# Reshaping a nanobody against an HdeA/HdeB family protein

The target is an HdeA/HdeB family protein from Methylobacterium, possibly just one domain of it.

Target sequence: MAVFGRAPMARGLRVAPATALATVMLLLPGMRSATAADFDCVGFLRMHGLLRRASTACGFTEYNPAIVDRARICFDALGSRRGTEEVQSGVAEFERLRSTRHHDAVCAMLAAKFSMVVRP

Starting nanobody: EVQLLESGGGEVQPGGSLRLSCAASGFTFSSSFMHWYRQAPGKQREWVSTITSGGSTYYASSVKGRFTISRDNAKNTLYLQMSSLRAEDTAVYYCAKFKSEDLWGDDDDYWGQGTLVTVKP

A model of the two together, with the target as the first chain:
């Protein structure tokens, strides 16, 4: 049973050392691709998908537009199919958290932990 | 190692009061969200209350106005003051801490052994 088989998904906790150079690397296709891989766009889109779904379900009133802007950059870097898969993974994670920890506890946790992204 | 130890359970008459305590160790208590859950015989475990690290409190509708969650960060202790107790409050009460407040974390959360509250019918 792969209850804890999500170890690779914890990659979103690590930030690649060259994240600030991603946009500058557009002039160097190989480096742009490597910089996109170094910036954790997979983890970012998973977080974005989770918090976007949480905003609807928890009734949060604001969502930081800079997060939406970064999500568009990550979609461009990963492609629409892969980007959508990762956003949907975040949606699924929110639903899993609700099923195991209850809706109100999850909403309280997310509002407190991600106050830079969402507002209650 | 995270350890949670509940105490304060017992038998009480309807309308009575009890105060539950949860002694916590093995983590930074003051920066963690803390939760109470309960499980009545033959039922699924249900959420009762949450207190954030900043002291904001949340309650299930079935207990709101009757139960009060609180924390003492100097003593690493979580409390649940229960008042106006009813037969349907009979359950094993669990103190809980989420193992990861980060996303995609391990969902084997930390639970105490539980303390039994019995409200005589």
């Amino acid at each position: 049973m792969a209850v804890f088989g999500r170890a690779p998904m914890a990659r979103g906790l690590r930030v690649a050392p060259a994240t600030a150079l991603a946009t500058v690397m557009l002039l160097l296709p190989g480096m742009r691709s490597a910089t996109a891989a170094d910036f954790d766009c997979v983890g970012f889109l998973r977080m974005h998908g989770l918090l976007r779904r949480a905003s609807t379900a928890c009734g949060f009133t604001e969502y930081n537009p800079a997060i939406v802007d970064r999500a568009r950059i990550c979609f461009d870097a990963l492609g629409s199919r892969r980007g959508t898969e990762e956003v949907q993974s975040g949606v699924a994670e929110f639903e899993r958290l609700r099923s195991t920890r209850h809706h109100d506890a999850v909403c309280a946790m997310l509002a407190a932990k991600f106050s830079m992204v969402v507002r209650p | 190692e995270v350890q949670l130890l509940e105490s304060g359970g017992g038998e009480v008459q309807p309308g009575g009061s009890l105060r539950l305590s949860c002694a916590a160790s093995g983590f930074t208590f003051s920066s963690s969200f803390m939760h109470w859950y309960r499980q009545a015989p033959g039922k699924q475990r249900e959420w009762v209350s949450t207190i954030t690290s900043g002291g904001s409190t949340y309650y299930a509708s079935s207990v709101k106005g009757r139960f009060t969650i609180s924390r003492d960060n100097a003593k690493n202790t979580l409390y649940l003051q229960m008042s106006s107790l009813r037969a349907e409050d009979t359950a094993v009460y669990y103190c809980a801490k989420f193992k990861s407040e980060d996303l995609w974390g391990d969902d084997d959360d930390y639970w105490g052994q539980g303390t039994l509250v019995t409200v005589k019918p």

All structures and binding effects here are computed, not measured. Numbering runs sequentially along each chain rather than following an antibody scheme.

The nanobody sits against a mostly helical surface. In its CDR3 loop, L103 rests on target L50 and F114, W104 on R46, L50, G90 and E93, and F98 on R101, A105 and M109. The loop's E101, D107 and D109 form salt bridges with target K113, R96 and R101, respectively.

Binder F33 in CDR1 covers target M109 and A112, and Y58 in CDR2 touches target A108. From the framework, Y37 hydrogen-bonds to the backbone of target R101, while W47 lies against target H102, D104 and A105.

Each variant is built on the best design so far, called the reference, and compared with it. Substitutions are always in the binder.

## 1. L103V and D107F

The variant's predicted grip on the target loosens. No reliable pose emerges, so its contacts are uncertain. Valine shortens the side chain that reaches target L50 and F114, and phenylalanine cannot keep the salt bridge to target R96. Either substitution could be responsible.

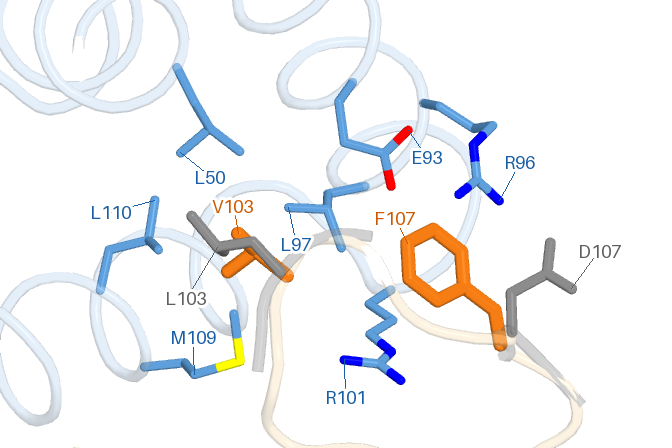
L103V and D107F near target L50, R96 and L97, with old side chains gray, new ones orange and target residues blue. Only one of the repeated predictions is pictured each time, with dashes for its possible hydrogen bonds; a bond that most other predictions lack is treated as absent in the text.

## 2. Y58F and F98W

Binding after Y58F and F98W is predicted to be stronger. Binder F58 still touches target A108, and W98 keeps target R101, A105 and M109. Binder D106 gains a backbone hydrogen bond with target R101.

Tryptophan's broader ring may cover the arginine and methionine better, though the two substitutions are not tested separately. Both enter the reference.

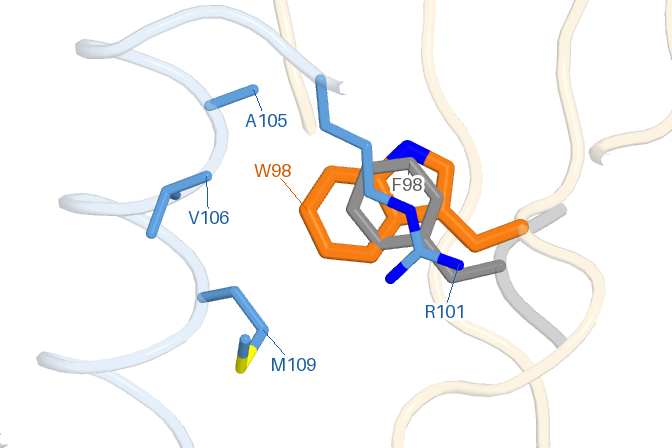
F98W beside target R101, A105 and M109.

## 3. E101D

Following E101D, the modelled complex is less stable. In the reference, binder E101 only grazes target M109 and K113. The shorter aspartate has a backbone hydrogen bond with K113, but binder S100 and D106 both lose theirs with target R101. Even with the charge preserved, the substitution appears to shift the loop unfavorably.

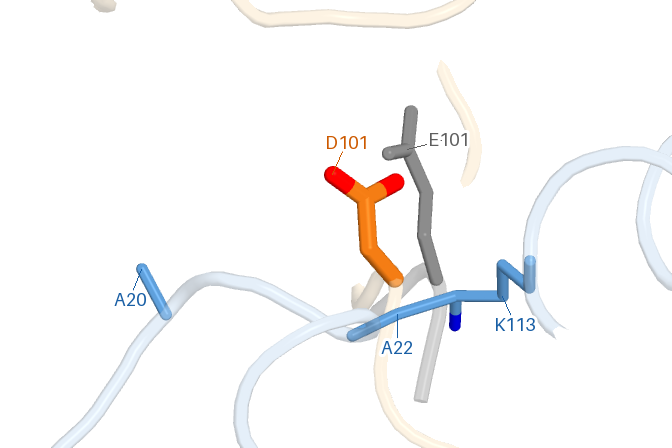
E101D near target K113, A20 and A22, with the old binder overlaid on the new pose.

## 4. F33L

The F33L variant's computed grip neither tightens nor loosens. Phenylalanine touches target M109, A112 and K113, whereas leucine keeps only M109. Binder T52 picks up target A112, which may offset the loss. The reference keeps F33.

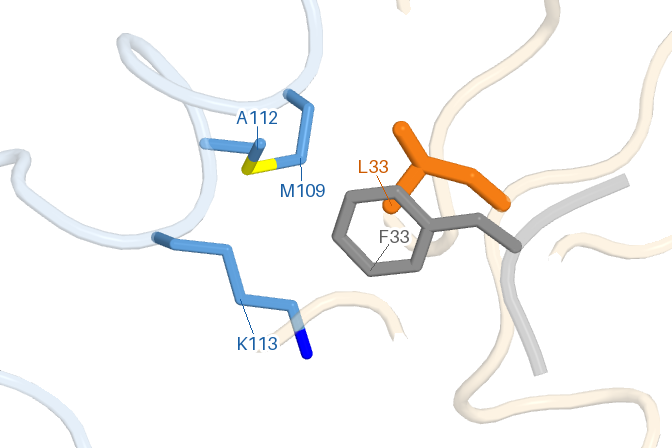
F33L beside target M109, A112 and K113.

## 5. T52N and L103F

Predicted binding after T52N and L103F is stronger. Where leucine reaches target L50 and F114, phenylalanine also meets M47, L97, L110 and K113. Its ring seems to fill this largely hydrophobic patch more completely.

Binder position 52 makes no lasting contact either way, so L103F is the likelier cause, though it is not isolated. Other contacts rearrange too: binder T50 and F58 meet target M109, and D106 loses its bond with target R101. Both substitutions carry forward.

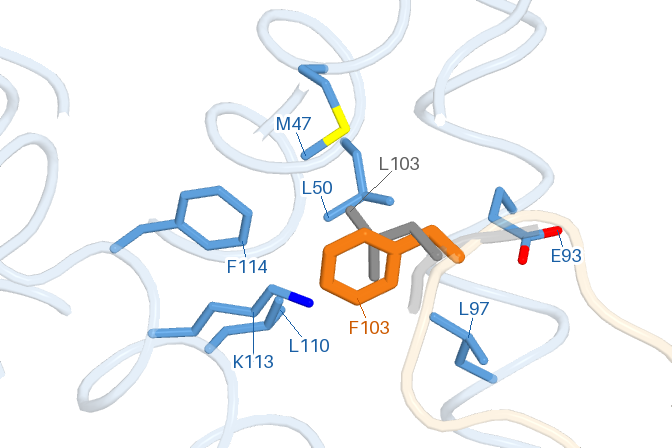
L103F among target M47, L50, L97, L110 and F114.

## 6. W98R

Following W98R, the complex is predicted to be far less stable, and the binder cannot be placed with confidence. Tryptophan lies against target R101, A105 and M109. Arginine removes that aromatic surface and would put a positive charge near target R101, probably adding repulsion to the lost packing.

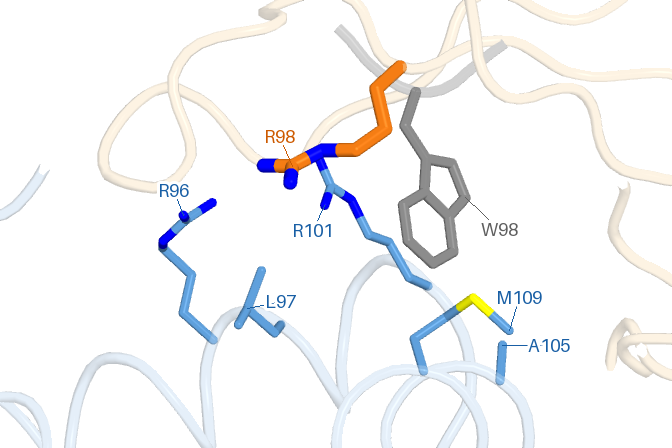
W98R overlaid on the earlier pose, near target R101, A105 and M109.

## 7. W104H

The W104H variant's modelled grip loosens sharply, leaving no dependable pose. In the reference, W104 touches target R46, M47, L50 and E93, and has a backbone hydrogen bond with E93. Histidine is aromatic too, but is probably too small and polar to cover the same surface.

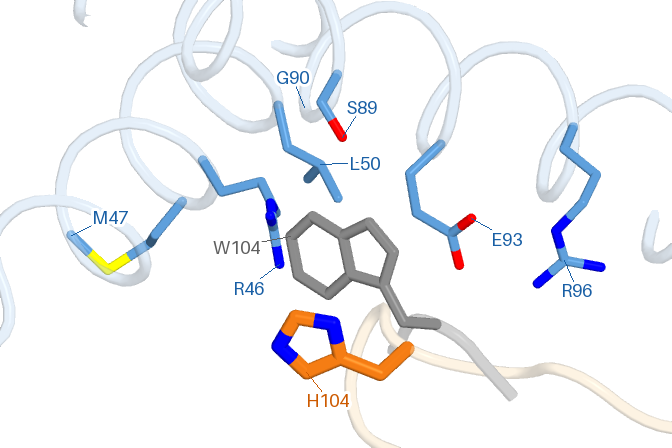
W104H beside target R46, M47, L50 and E93.

## 8. F103Y and W104D

Binding after this pair is expected to be far weaker, and the pose is uncertain. Tyrosine adds a hydroxyl at the hydrophobic patch, while aspartate replaces a large ring with a negative charge near target E93. Given the W104H result, losing tryptophan could be explanation enough.

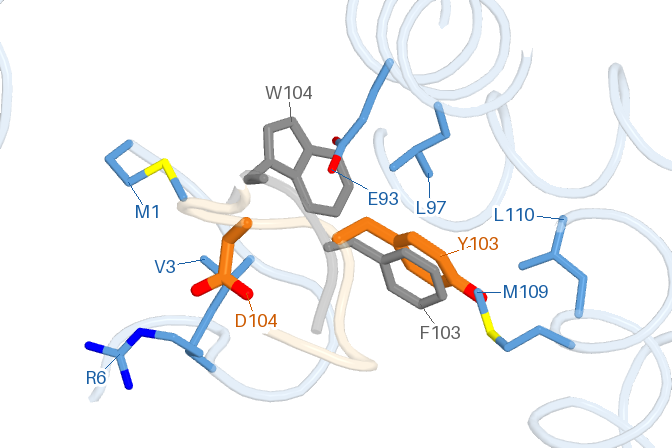
F103Y and W104D with target E93, L97, M109 and L110.

## 9. T50S, S56T and G105E

Following these substitutions, the computed complex is more stable. Binder S50 gives up threonine's contact with target M109, which binder F103 now reaches. Position 56 still has no steady partner, and E105 keeps glycine's backbone hydrogen bond with target R96.

Glutamate may suit the nearby positive charge, but no salt bridge appears, and the contacts do not clearly explain the gain. All three join the reference.

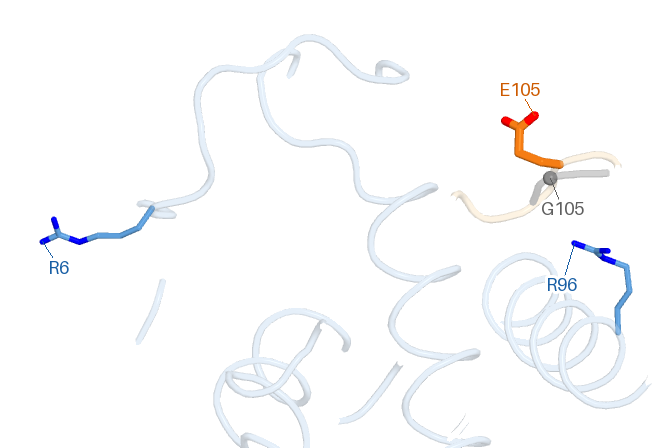
G105E with target R6 and R96.

## 10. F33L, F58V and D107I

This variant's predicted grip loosens greatly, with no trustworthy pose. It removes the rings touching target M109, A108 and A112, along with the salt bridge to target R96. F33L alone is about neutral in an earlier reference, which points toward the other substitutions or the combination.

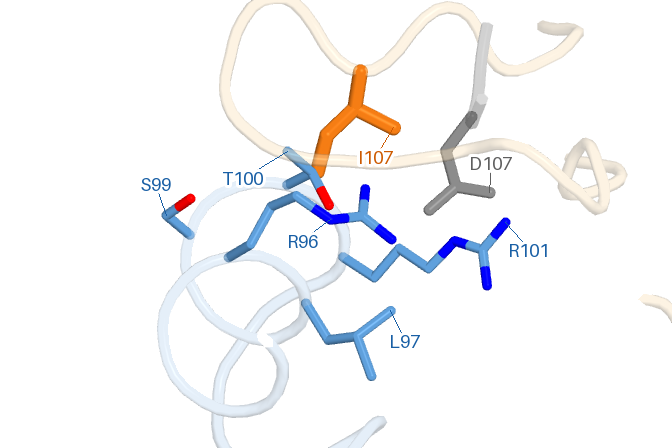
D107I overlaid on the earlier pose, near target R96, T100 and R101.

## 11. F58L and F103H

Modelled binding after F58L and F103H is far weaker, and the binder's placement is unclear. Polar histidine likely suits the patch around target M47, L50 and L97 poorly. Leucine also replaces the ring on target A108 and A112, so the cost may be shared.

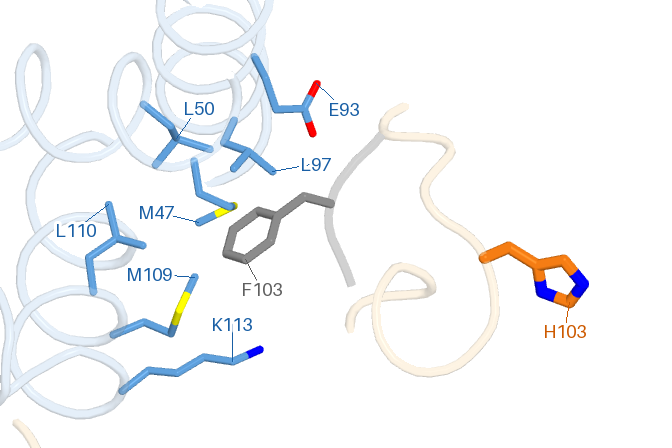
F103H overlaid on the earlier pose, among target M47, L50, L97 and L110.

## 12. F33Y and F103Y

Following F33Y and F103Y, the predicted complex is about equally stable. Binder Y33 keeps target M109. Y103 retains most of the hydrophobic patch, trading target M109 for E93. The hydroxyls seem tolerated, which further implicates W104D in variant 8. The reference is unchanged.

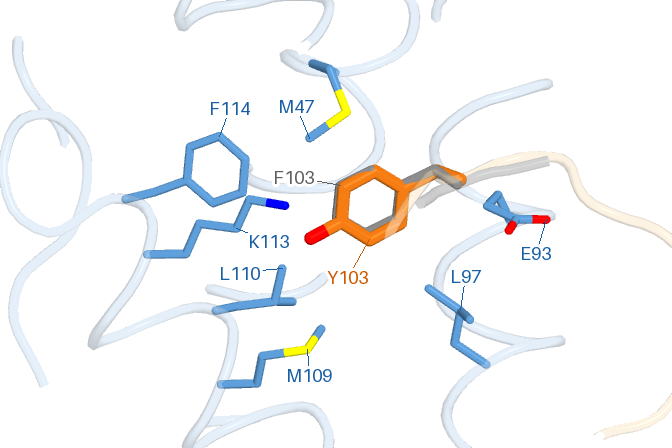
F103Y among target M47, E93, L97 and F114.

## 13. W98R, F103W and D109Y

The variant's computed grip loosens dramatically, and no convincing pose is found. W98R is already very costly alone, and D109Y removes a salt bridge to the same target residue, R101. Tryptophan might crowd the patch around binder position 103, but its effect cannot be separated out.

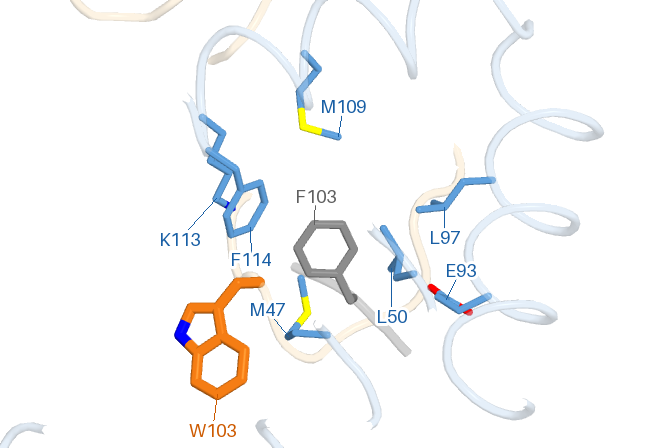
F103W overlaid on the earlier pose, among target M47, L50, L97 and F114.

## 14. E105G

Binding after E105G is predicted to be weaker. The backbone hydrogen bond with target R96 survives, but neighboring binder W104 loses its hydrogen bonds with target S89 and E93. This reversal isolates a contribution from glutamate, which may hold the loop in shape better than flexible glycine does. E105 stays.

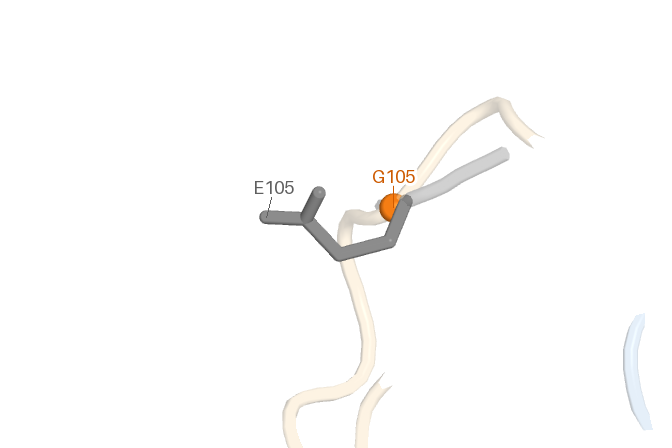
E105G, with no target residue close enough to be drawn.

## 15. D107G

Following D107G, the modelled complex is more stable. Glycine gives up both packing and a salt bridge with target R96, and binder E105 loses its backbone bond there too. Meanwhile, binder D109 gains packing against target R101.

The contacts alone hardly explain the improvement. Glycine may let the loop relax, or ease repulsion within this acidic stretch. The substitution is kept.

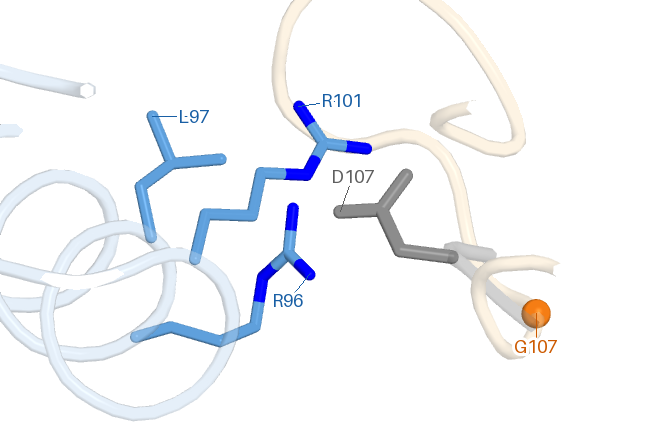
D107G near target R96, L97 and R101.

## The final design

The best design carries T50S, T52N, S56T, Y58F, F98W, L103F, G105E and D107G. It is predicted to bind far better than the start, with a confidently modelled interface.

Final sequence: EVQLLESGGGEVQPGGSLRLSCAASGFTFSSSFMHWYRQAPGKQREWVSSINSGGTTFYASSVKGRFTISRDNAKNTLYLQMSSLRAEDTAVYYCAKWKSEDFWEDGDDYWGQGTLVTVKP

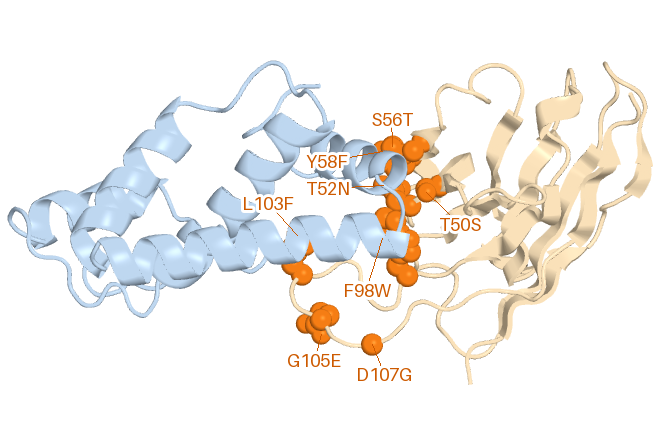
The final complex, with the target pale blue, the binder pale orange and side chains that differ from the start as orange spheres.

## What this target wants

The predictions favor three large aromatics in CDR3: tryptophan at 98 against target R101 and M109, phenylalanine or tyrosine at 103 in the patch around target M47, L50, L97 and F114, and tryptophan at 104 beside target R46 and E93. Binder Y37, W47, F58 and D109 supply surrounding contacts, though none is tested alone.

Within the loop, the models prefer glutamate over aspartate at 101, glutamate over glycine at 105, and glycine over aspartate at 107, so the salt bridge to target R96 appears dispensable. Binder position 33 tolerates leucine or tyrosine.

The clearest things to avoid are arginine at 98 and smaller polar residues at 104. Histidine or valine at 103, nonaromatic residues at 58 and bulky hydrophobics at 107 are also suspect, but only on the evidence of combined substitutions.